# Fitting a minibinder to an RNA pseudouridine synthase

How can a small helical protein cover greasy side chains without stranding the polar groups among them? That is the problem at this site on an RNA pseudouridine synthase from Planctomycetota, where a loop presents proline, isoleucine and leucine between arginines, with a tryptophan on a nearby helix. All structures and binding outcomes here are computed rather than measured.

Target sequence: MVDPCNGNSSGRTLPNTIGILFADEHLVVVDKPAGIPSVPARSPNDPSSVITQLTSEWGFLEAVHRLDRDTSGLLILARNLQSRTFLGKAFESRSVHKRYLSVVHGSLPDTEGVVHLPLADDPSRPPRKRIDPILGRRAASRWRQIAQKTTVAGLLSLLELEPITGRSHQLRAHLAWLGTPIVGDRLYDNTTRTSTKLKGVATRLALHAAWISFPHPANPSRIELSCQVAAIDPWTIFSAAVRDWN

Starting 71-residue minibinder: SKKEQLMELAEIMQTANKKREKEIMEEIEKRGLEKELKEYWKKDNGISDEEFEEDYKQLKKLFKFVTDKDN

Predicted complex (target, then binder):
């Protein structure tokens, strides 16, 4: 951040700053802010990606996985080809473990569960995905309900999520299909379109990559990192539960 | 053939809402197409028989949940 106030303070949102949570000669782990791509986009009109913003200071960086543009949280970047290859294999072999936090509308039927809901493109509404139990590709997500609160916007739930597979929009499409869309999801949350009471509950997707564990590319250790959600609605509705989460 | 019947149901599924999706899953059972569906899932998704049985059981539970919740 070059100019935190830009001369026009009070009432404006803070600049998006990419926090560095871990760095060594092999890799960097960042806290990606919502609203920017993980990697350079095909369109020149997109905001500068995490990689683009960091390359001038850090040199060579490549992503080994992605977060959706509006998803926030932990993102791993490799600093050399050997580390990229190692980490790519760790993702393919499911040696990387990830936990997300999310605030959703409504609730699920049990305290926890696993869903297998195959996903396909939705050609009538790109870039959305749809559930297709016959032709879809395998997509599985684990969920646990951490807390619930009735608000003026209705019942909200704080969820812990573990993507067992890593399909595009997987958690978003799964939760929307279940009738519990993520708060602030402009593609899958139709409550904004059907009820004006829910306007202003949140302006950003309430999905955050909050915890990650993965093998270090150069020694037999594992890296385990957490990062906090933003201190804004709807996360603040669940401040105590988020603080105690682990 | 049963594979052709499954693919006809798959085509209908592409434009179905949740209620219709549930009816199609019930039709798979009525026509005895579970073996063909299982073989498709195992081939395309690399899952075991035990994983298919659990995933299919959970899928049916979820269709009941979402259709009951909507109505």
């Amino acid at each position: 951040m070059v100019d935190p106030c830009n001369g026009n303070s009070s009432g404006r949102t803070l600049p998006n700053t990419i926090g560095i949570l871990f760095a060594d000669e092999h890799l960097v782990v960042v806290d990606k802010p919502a609203g920017i791509p993980s990697v350079p986009a095909r369109s020149p009109n997109d905001p500068s990606s995490v990689i683009t913003q960091l390359t001038s200071e850090w040199g060579f960086l490549e992503a080994v996985h992605r977060l959706d543009r509006d998803t926030s949280g932990l993102l791993i970047l490799a600093r050399n080809l050997q580390s990229r290859t190692f980490l790519g294999k760790a993702f393919e072999s499911r040696s990387v473990h990830k936990r997300y936090l999310s605030v959703v509308h409504g609730s699920l039927p049990d305290t926890e569960g696993v869903v297998h809901l195959p996903l396909a493109d939705d050609p009538s509404r790109p870039p959305r995905k749809r559930i297709d139990p016959i032709l879809g590709r395998r997509a599985a997500s684990r969920w646990r309900q951490i807390a619930q609160k009735t608000t003026v916007a209705g019942l909200l739930s704080l969820l812990e999520l573990e993507p067992i597979t890593g399909r595009s929009h997987q958690l978003r499409a799964h939760l929307a299909w279940l009738g519990t869309p993520i708060v602030g999801d402009r593609l899958y949350d139709n409550t904004t379109r059907t009820s004006t009471k829910l306007k202003g509950v949140a302006t950003r997707l309430a999905l955050h990559a909050a915890w990650i564990s993965f093998p270090h590319p150069a020694n037999p250790s594992r890296i385990e990192l957490s990062c906090q959600v933003a201190a804004i609605d709807p996360w603040t509705i669940f401040s105590a539960a988020v603080r105690d989460w682990n | 053939s049963k594979k052709e019947q499954l693919m006809e149901l798959a085509e209908i599924m592409q434009t179905a809402n949740k209620k219709r999706e549930k009816e199609i899953m019930e039709e798979i059972e009525k026509r005895g197409l579970e073996k063909e569906l299982k073989e498709y899932w195992k081939k395309d998704n690399g899952i075991s028989d035990e994983e298919f049985e659990e995933d299919y059981k959970q899928l049916k539970k979820l269709f009941k949940f979402v259709t009951d919740k909507d109505n």

Each variant is built on the running best, initially this starting design, and compared with it.

## Around the target's arginines

Q: Binder Ala10 in helix 1 rests on target Ile134 and Leu135. Binder Glu21 in helix 2 forms a salt bridge with target Arg130 and a hydrogen bond with Trp177. Does A10I/E21M give better affinity than the running best has?

A: No, predicted affinity is poorer. Ile10 keeps alanine's partners, while Met21 trades both polar bonds for contact with target Pro133. Binder Leu6 and Met7 lose their hold on the target loop. Lost polar pairing or crowding by isoleucine could be responsible.

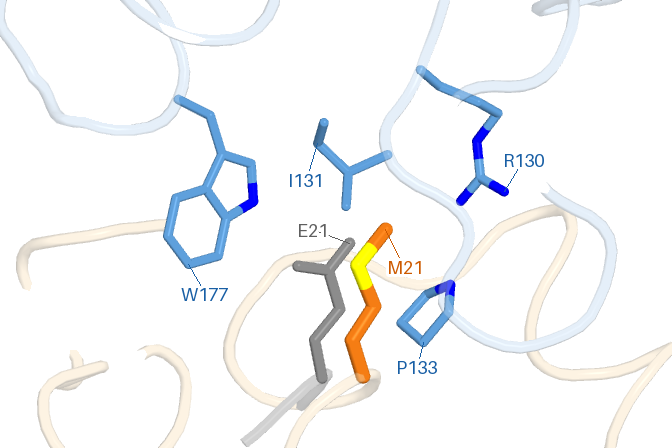
E21M beside target Arg130, Ile131, Pro133 and Trp177, with the old side chain gray, the new one orange and target residues blue. Each close-up shows one of several predicted models, with close polar atoms joined by dashes; the description keeps to bonds found in a majority of the models.

Q: Binder Asp44 in helix 3 has no steady target contact. If the budget covers only variants that improve binding, does D44I qualify?

A: It qualifies; predicted binding goes up, and D44I joins the running best. Ile44 makes a backbone hydrogen bond to target Arg137. Its side chain cannot supply that bond, so it may help by settling this stretch of helix against the target loop.

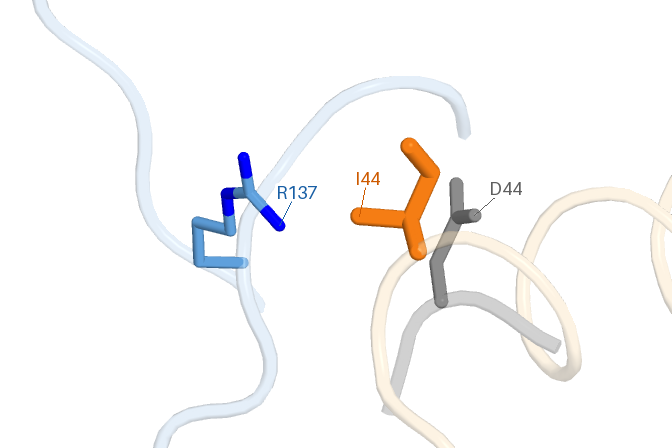
D44I beside target Arg137.

Q: Binder Thr15 in helix 1 only grazes target Arg130. Is T15G likely to make the binder stickier?

A: No, predicted binding is about unchanged, and the swap is not kept. Gly15 grazes the same arginine, suggesting that the threonine side chain contributes little.

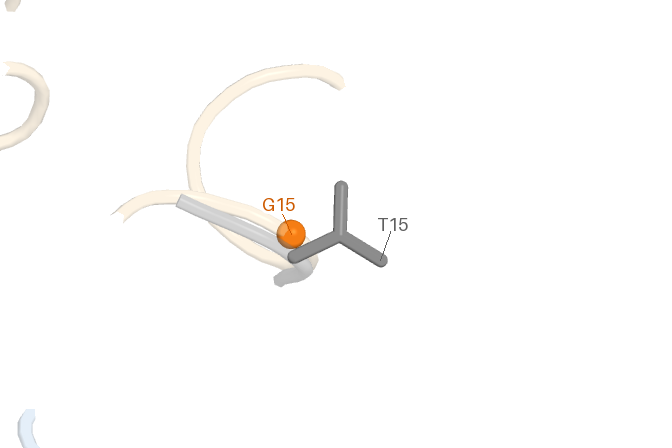
T15G, with no target residue close enough to be drawn.

Q: Binder Glu21 still bonds to target Arg130 and Trp177. With E21W, does the binder become less sticky?

A: Yes, it is predicted to be less sticky. Trp21 lies against target Ile131 and Trp177 without either polar bond, and binder Leu62 loses contact with Trp177. As in the methionine variant, nonpolar contact seems a poor substitute for glutamate's pairing.

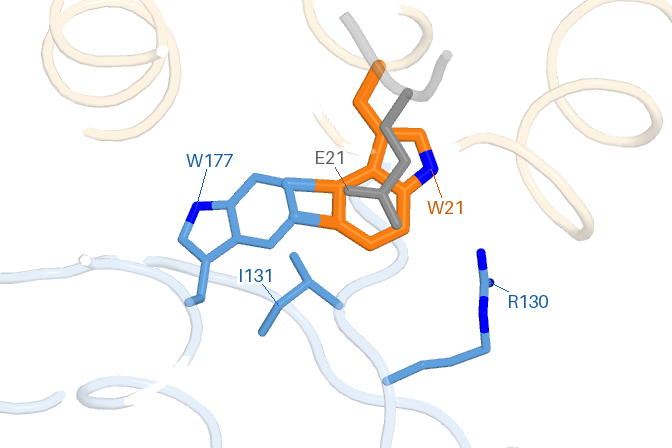
E21W with target Arg130, Ile131 and Trp177.

Q: Binder Ala16, in a loop, brushes target Arg130. Binder Asn45 in helix 3 touches target Arg137 and Arg138 and hydrogen-bonds to the latter's backbone. Is A16D/N45L affinity-enhancing, affinity-reducing or affinity-neutral?

A: Strongly affinity-reducing, by prediction. No reliable bound arrangement emerges, so there are no new contacts to read. Leucine cannot reproduce asparagine's side-chain hydrogen bonding, but the added charge at position 16 could also be responsible.

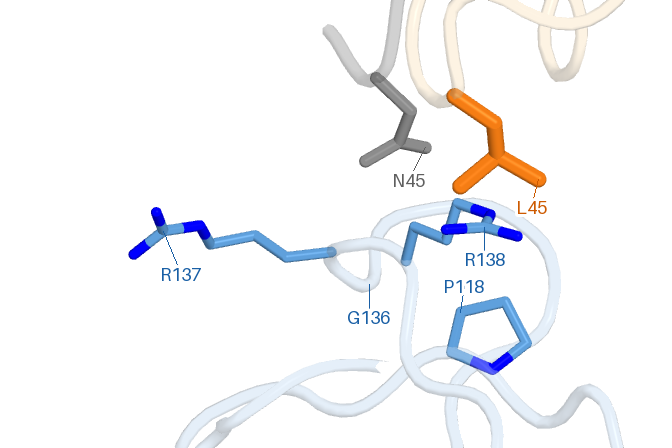
N45L with target Pro118, Gly136, Arg137 and Arg138.

Q: Binder Ile47, in a loop, just reaches target Arg138. Does I47E give better affinity than the running best has?

A: No, modelled affinity is poorer. Glu47 nevertheless lies against Arg138 and forms a salt bridge with it, so the contacts do not explain the loss. An exposed ion pair may not repay the cost of displacing water from both charges.

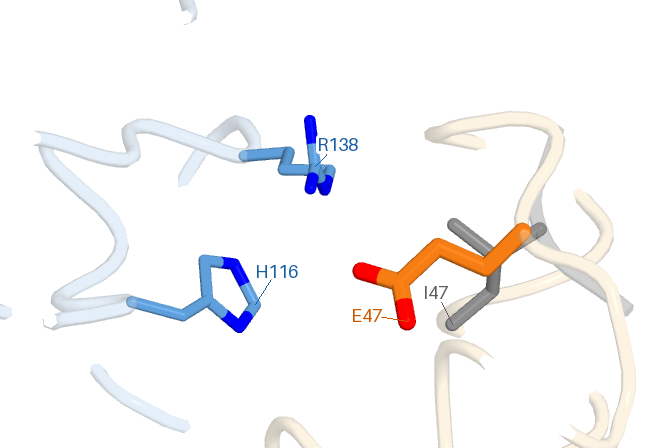
I47E with target His116 and Arg138.

## Around target Ile134 and Leu135

Q: Binder Leu37 in helix 3 sits against target Ile134. On a budget reserved for better binding, does L37R qualify?

A: It doesn't; predicted binding falls sharply. Arg37 gives up Ile134 and hydrogen-bonds to the backbone of target Pro133. Binder Trp41 loses its own bond and packing there, meeting target Pro118 and Arg138 instead. Arginine probably both spoils a greasy contact and displaces a neighbour.

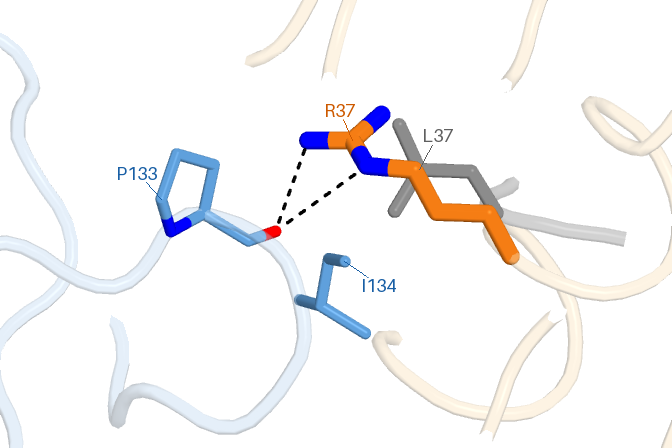
L37R with target Pro133 and Ile134.

Q: Binder Leu6 in helix 1 also contacts target Ile134. Is L6D likely to make the binder stickier?

A: No, it is predicted to be far less sticky. The variant cannot be placed on the target with confidence. Plausibly, a short, charged aspartate is costly to bury against isoleucine, which offers it no polar partner.

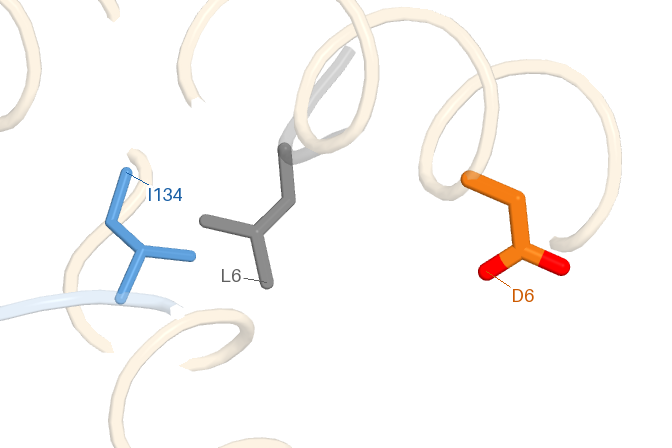
L6D laid onto the earlier design's pose, beside target Ile134.

Q: Binder Gln14 in helix 1 makes a backbone hydrogen bond to target Arg130, and binder Tyr40 in helix 3 leans on target Leu135. With Q14I/Y40L, does the binder become less sticky?

A: No, it is predicted to become stickier, and both swaps join D44I in the running best. Ile14 exchanges the hydrogen bond for contact with target Pro123, while Leu40 reaches both Ile134 and Leu135. Broader nonpolar coverage probably helps, though neither swap can be credited alone.

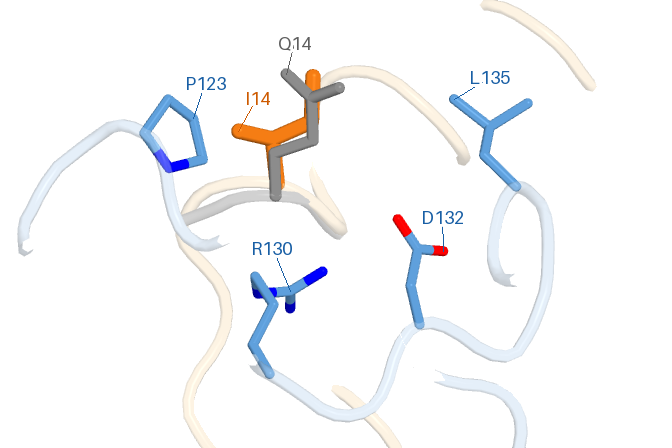
Q14I with target Pro123, Arg130, Asp132 and Leu135.

Q: Binder Leu37 touches target Ile134, and binder Phe63 in helix 4 spans target Pro133 and Trp177. Is L37V/F63V affinity-enhancing, affinity-reducing or affinity-neutral?

A: Strongly affinity-reducing in the model. Val37 leaves Ile134 and scarcely reaches Pro133, while Val63 keeps only Trp177. Binder Met13 also loses Ile134, although other contacts form nearby. The valines seem too short to fill the space around the target loop, but their effects cannot be separated.

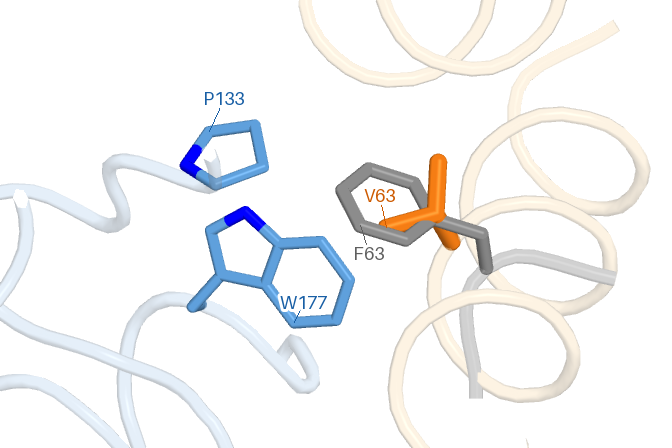
F63V with target Pro133 and Trp177.

Q: Binder Ile44 now rests on target Leu135 and keeps its backbone bond to Arg137. Does I44W give better affinity than the running best has?

A: No, predicted affinity is far poorer, and no dependable complex emerges. Since isoleucine outperforms both aspartate and tryptophan, this position seems to suit a moderately sized nonpolar group. The large indole ring may not fit.

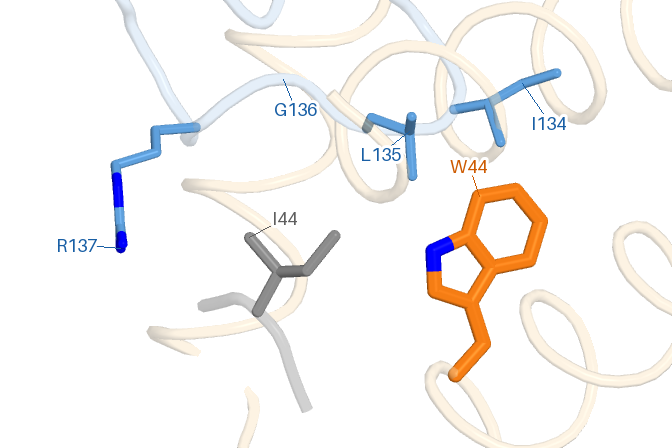
I44W laid onto the earlier design's pose, with target Ile134, Leu135, Gly136 and Arg137.

## The binder's tail and first two helices

Q: Binder Val66, in the tail loop, contacts target Trp177 and Leu178. If only improved binding earns a place in the budget, does V66A qualify?

A: It doesn't; predicted binding is roughly flat, so valine stays. Ala66 keeps Trp177 and lets go of Leu178, suggesting that the latter contact adds little.

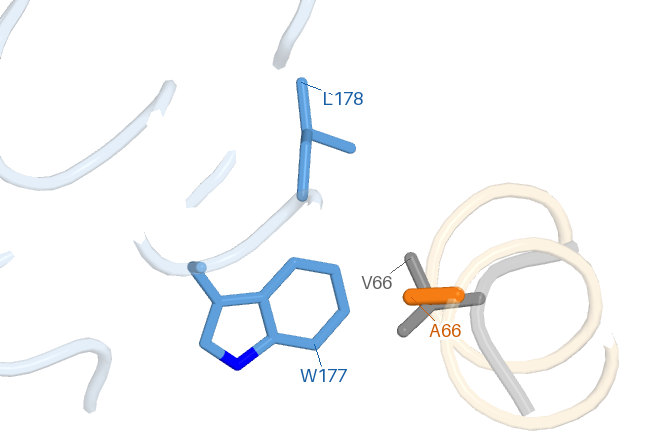
V66A with target Trp177 and Leu178.

Q: In binder helix 1, Leu9 skims target Ile134, while Ala10 nestles against target Ile134 and Leu135. Is L9N/A10L likely to make the binder stickier?

A: No, it is expected to be far less sticky. The binder sits differently, with Asn9 touching target Pro118 and Pro133 and bonding to the backbones of Pro133 and Gly136. Leu10 moves onto Pro133. Both variants that enlarge Ala10 fare worse, hinting at limited room, but each carries a second swap.

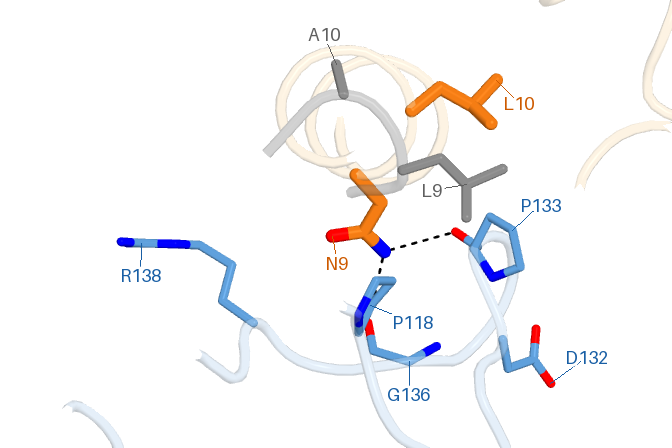
L9N/A10L, with the old binder laid onto the new pose, near target Pro118, Asp132, Pro133, Gly136 and Arg138.

Q: Binder Met13 in helix 1 covers target Pro133 and Ile134 and makes a backbone bond to Arg130. Binder Lys18 in helix 2 lies along target Trp177 and hydrogen-bonds to its backbone. With M13Y/K18I, does the binder become less sticky?

A: Yes, far less sticky, by prediction. Tyr13 keeps the backbone bond, contacts target Arg130 through Pro133 and bonds to Ile131's backbone, but loses Ile134. Ile18 touches Trp177 without a hydrogen bond. Either loss might outweigh the added contacts.

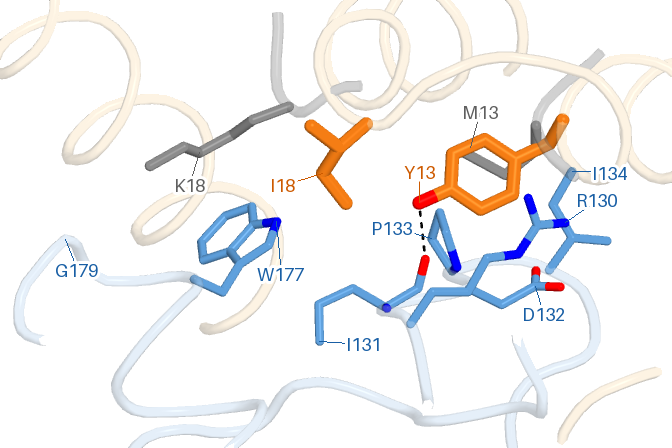
M13Y/K18I with target Arg130 through Ile134, Trp177 and Gly179.

## Beside target Pro118 and Pro133

Q: Binder Leu59 in helix 4 touches target Pro133. Is L59T affinity-enhancing, affinity-reducing or affinity-neutral?

A: Affinity-enhancing in the model, so L59T enters the running best. Thr59 leaves Pro133 and hydrogen-bonds to the backbone of target His116. Binder Phe63 gains contact with target Leu117, and binder Glu21 with target Ile131. The smaller, hydroxyl-bearing side chain probably satisfies a polar group on the strand while letting other residues settle closer.

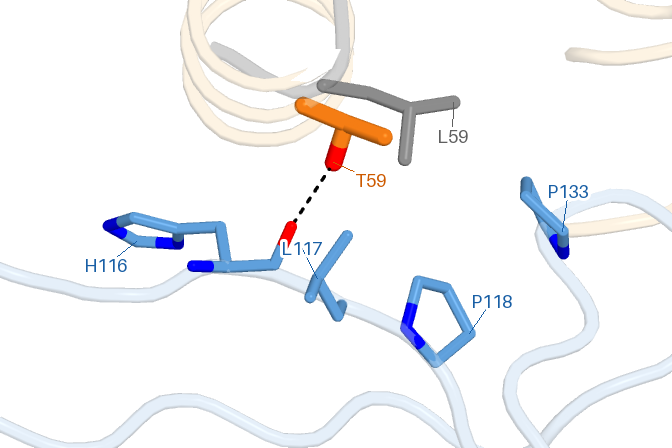
L59T with target His116, Leu117, Pro118 and Pro133.

Q: Binder Trp41 in helix 3 lies against target Pro118 and Pro133 and hydrogen-bonds to the latter's backbone. Does W41V give better affinity than the running best has?

A: No, computed affinity is far poorer. Val41 only brushes target Pro133 and Ile134, and binder Leu40 loses target Leu135. Tryptophan likely suits this spot because it offers the prolines a broad ring and the backbone an NH donor, both absent from valine's side chain.

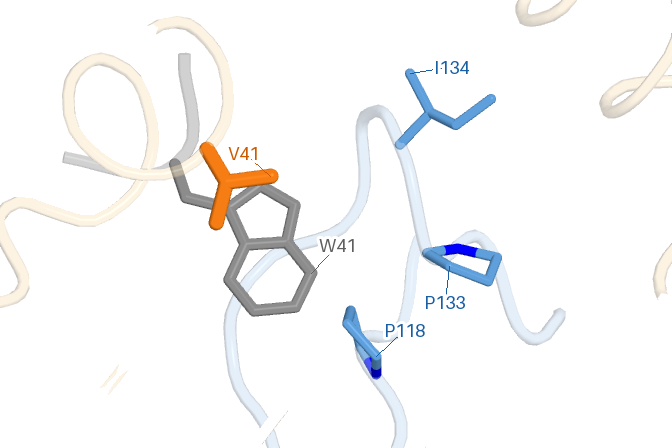
W41V with target Pro118, Pro133 and Ile134.

## The whole interface

The best design overall carries Q14I/Y40L/D44I/L59T. It is predicted to bind far better than the start, with a confidently modelled interface.

Final sequence: SKKEQLMELAEIMITANKKREKEIMEEIEKRGLEKELKELWKKINGISDEEFEEDYKQTKKLFKFVTDKDN

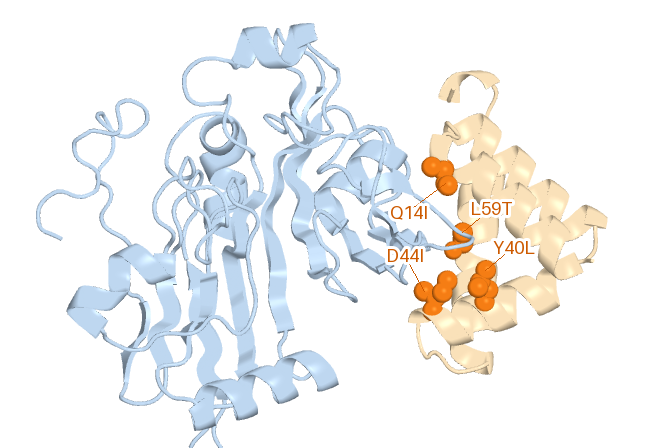
The final complex, with the target pale blue, the binder pale orange and side chains that differ from the start as orange spheres.

The predictions favor a nonpolar enclosure for target Pro133, Ile134 and Leu135. Single swaps support leucines at binder positions 6 and 37, tryptophan at 41 and a medium-sized hydrophobe at 44. Paired swaps suggest, less directly, keeping binder Ala10, Met13, Leu40 and Phe63 there, with Ile14 against target Pro123.

Around that core, they favor well-placed hydrogen bonds: binder Thr59 to the backbone of target His116, and binder Glu21 to target Trp177, a bond that persists in the final design although the Arg130 salt bridge does not. Binder Lys18 and Asn45 also bond to target backbone, but neither is tested alone. Binder positions 15 and 66 tolerate smaller residues.

The predictions argue against placing charge beside target Ile134, shrinking binder Trp41, or putting tryptophan at binder position 21 or 44. An added salt bridge or a larger set of contacts does not by itself mean better predicted binding.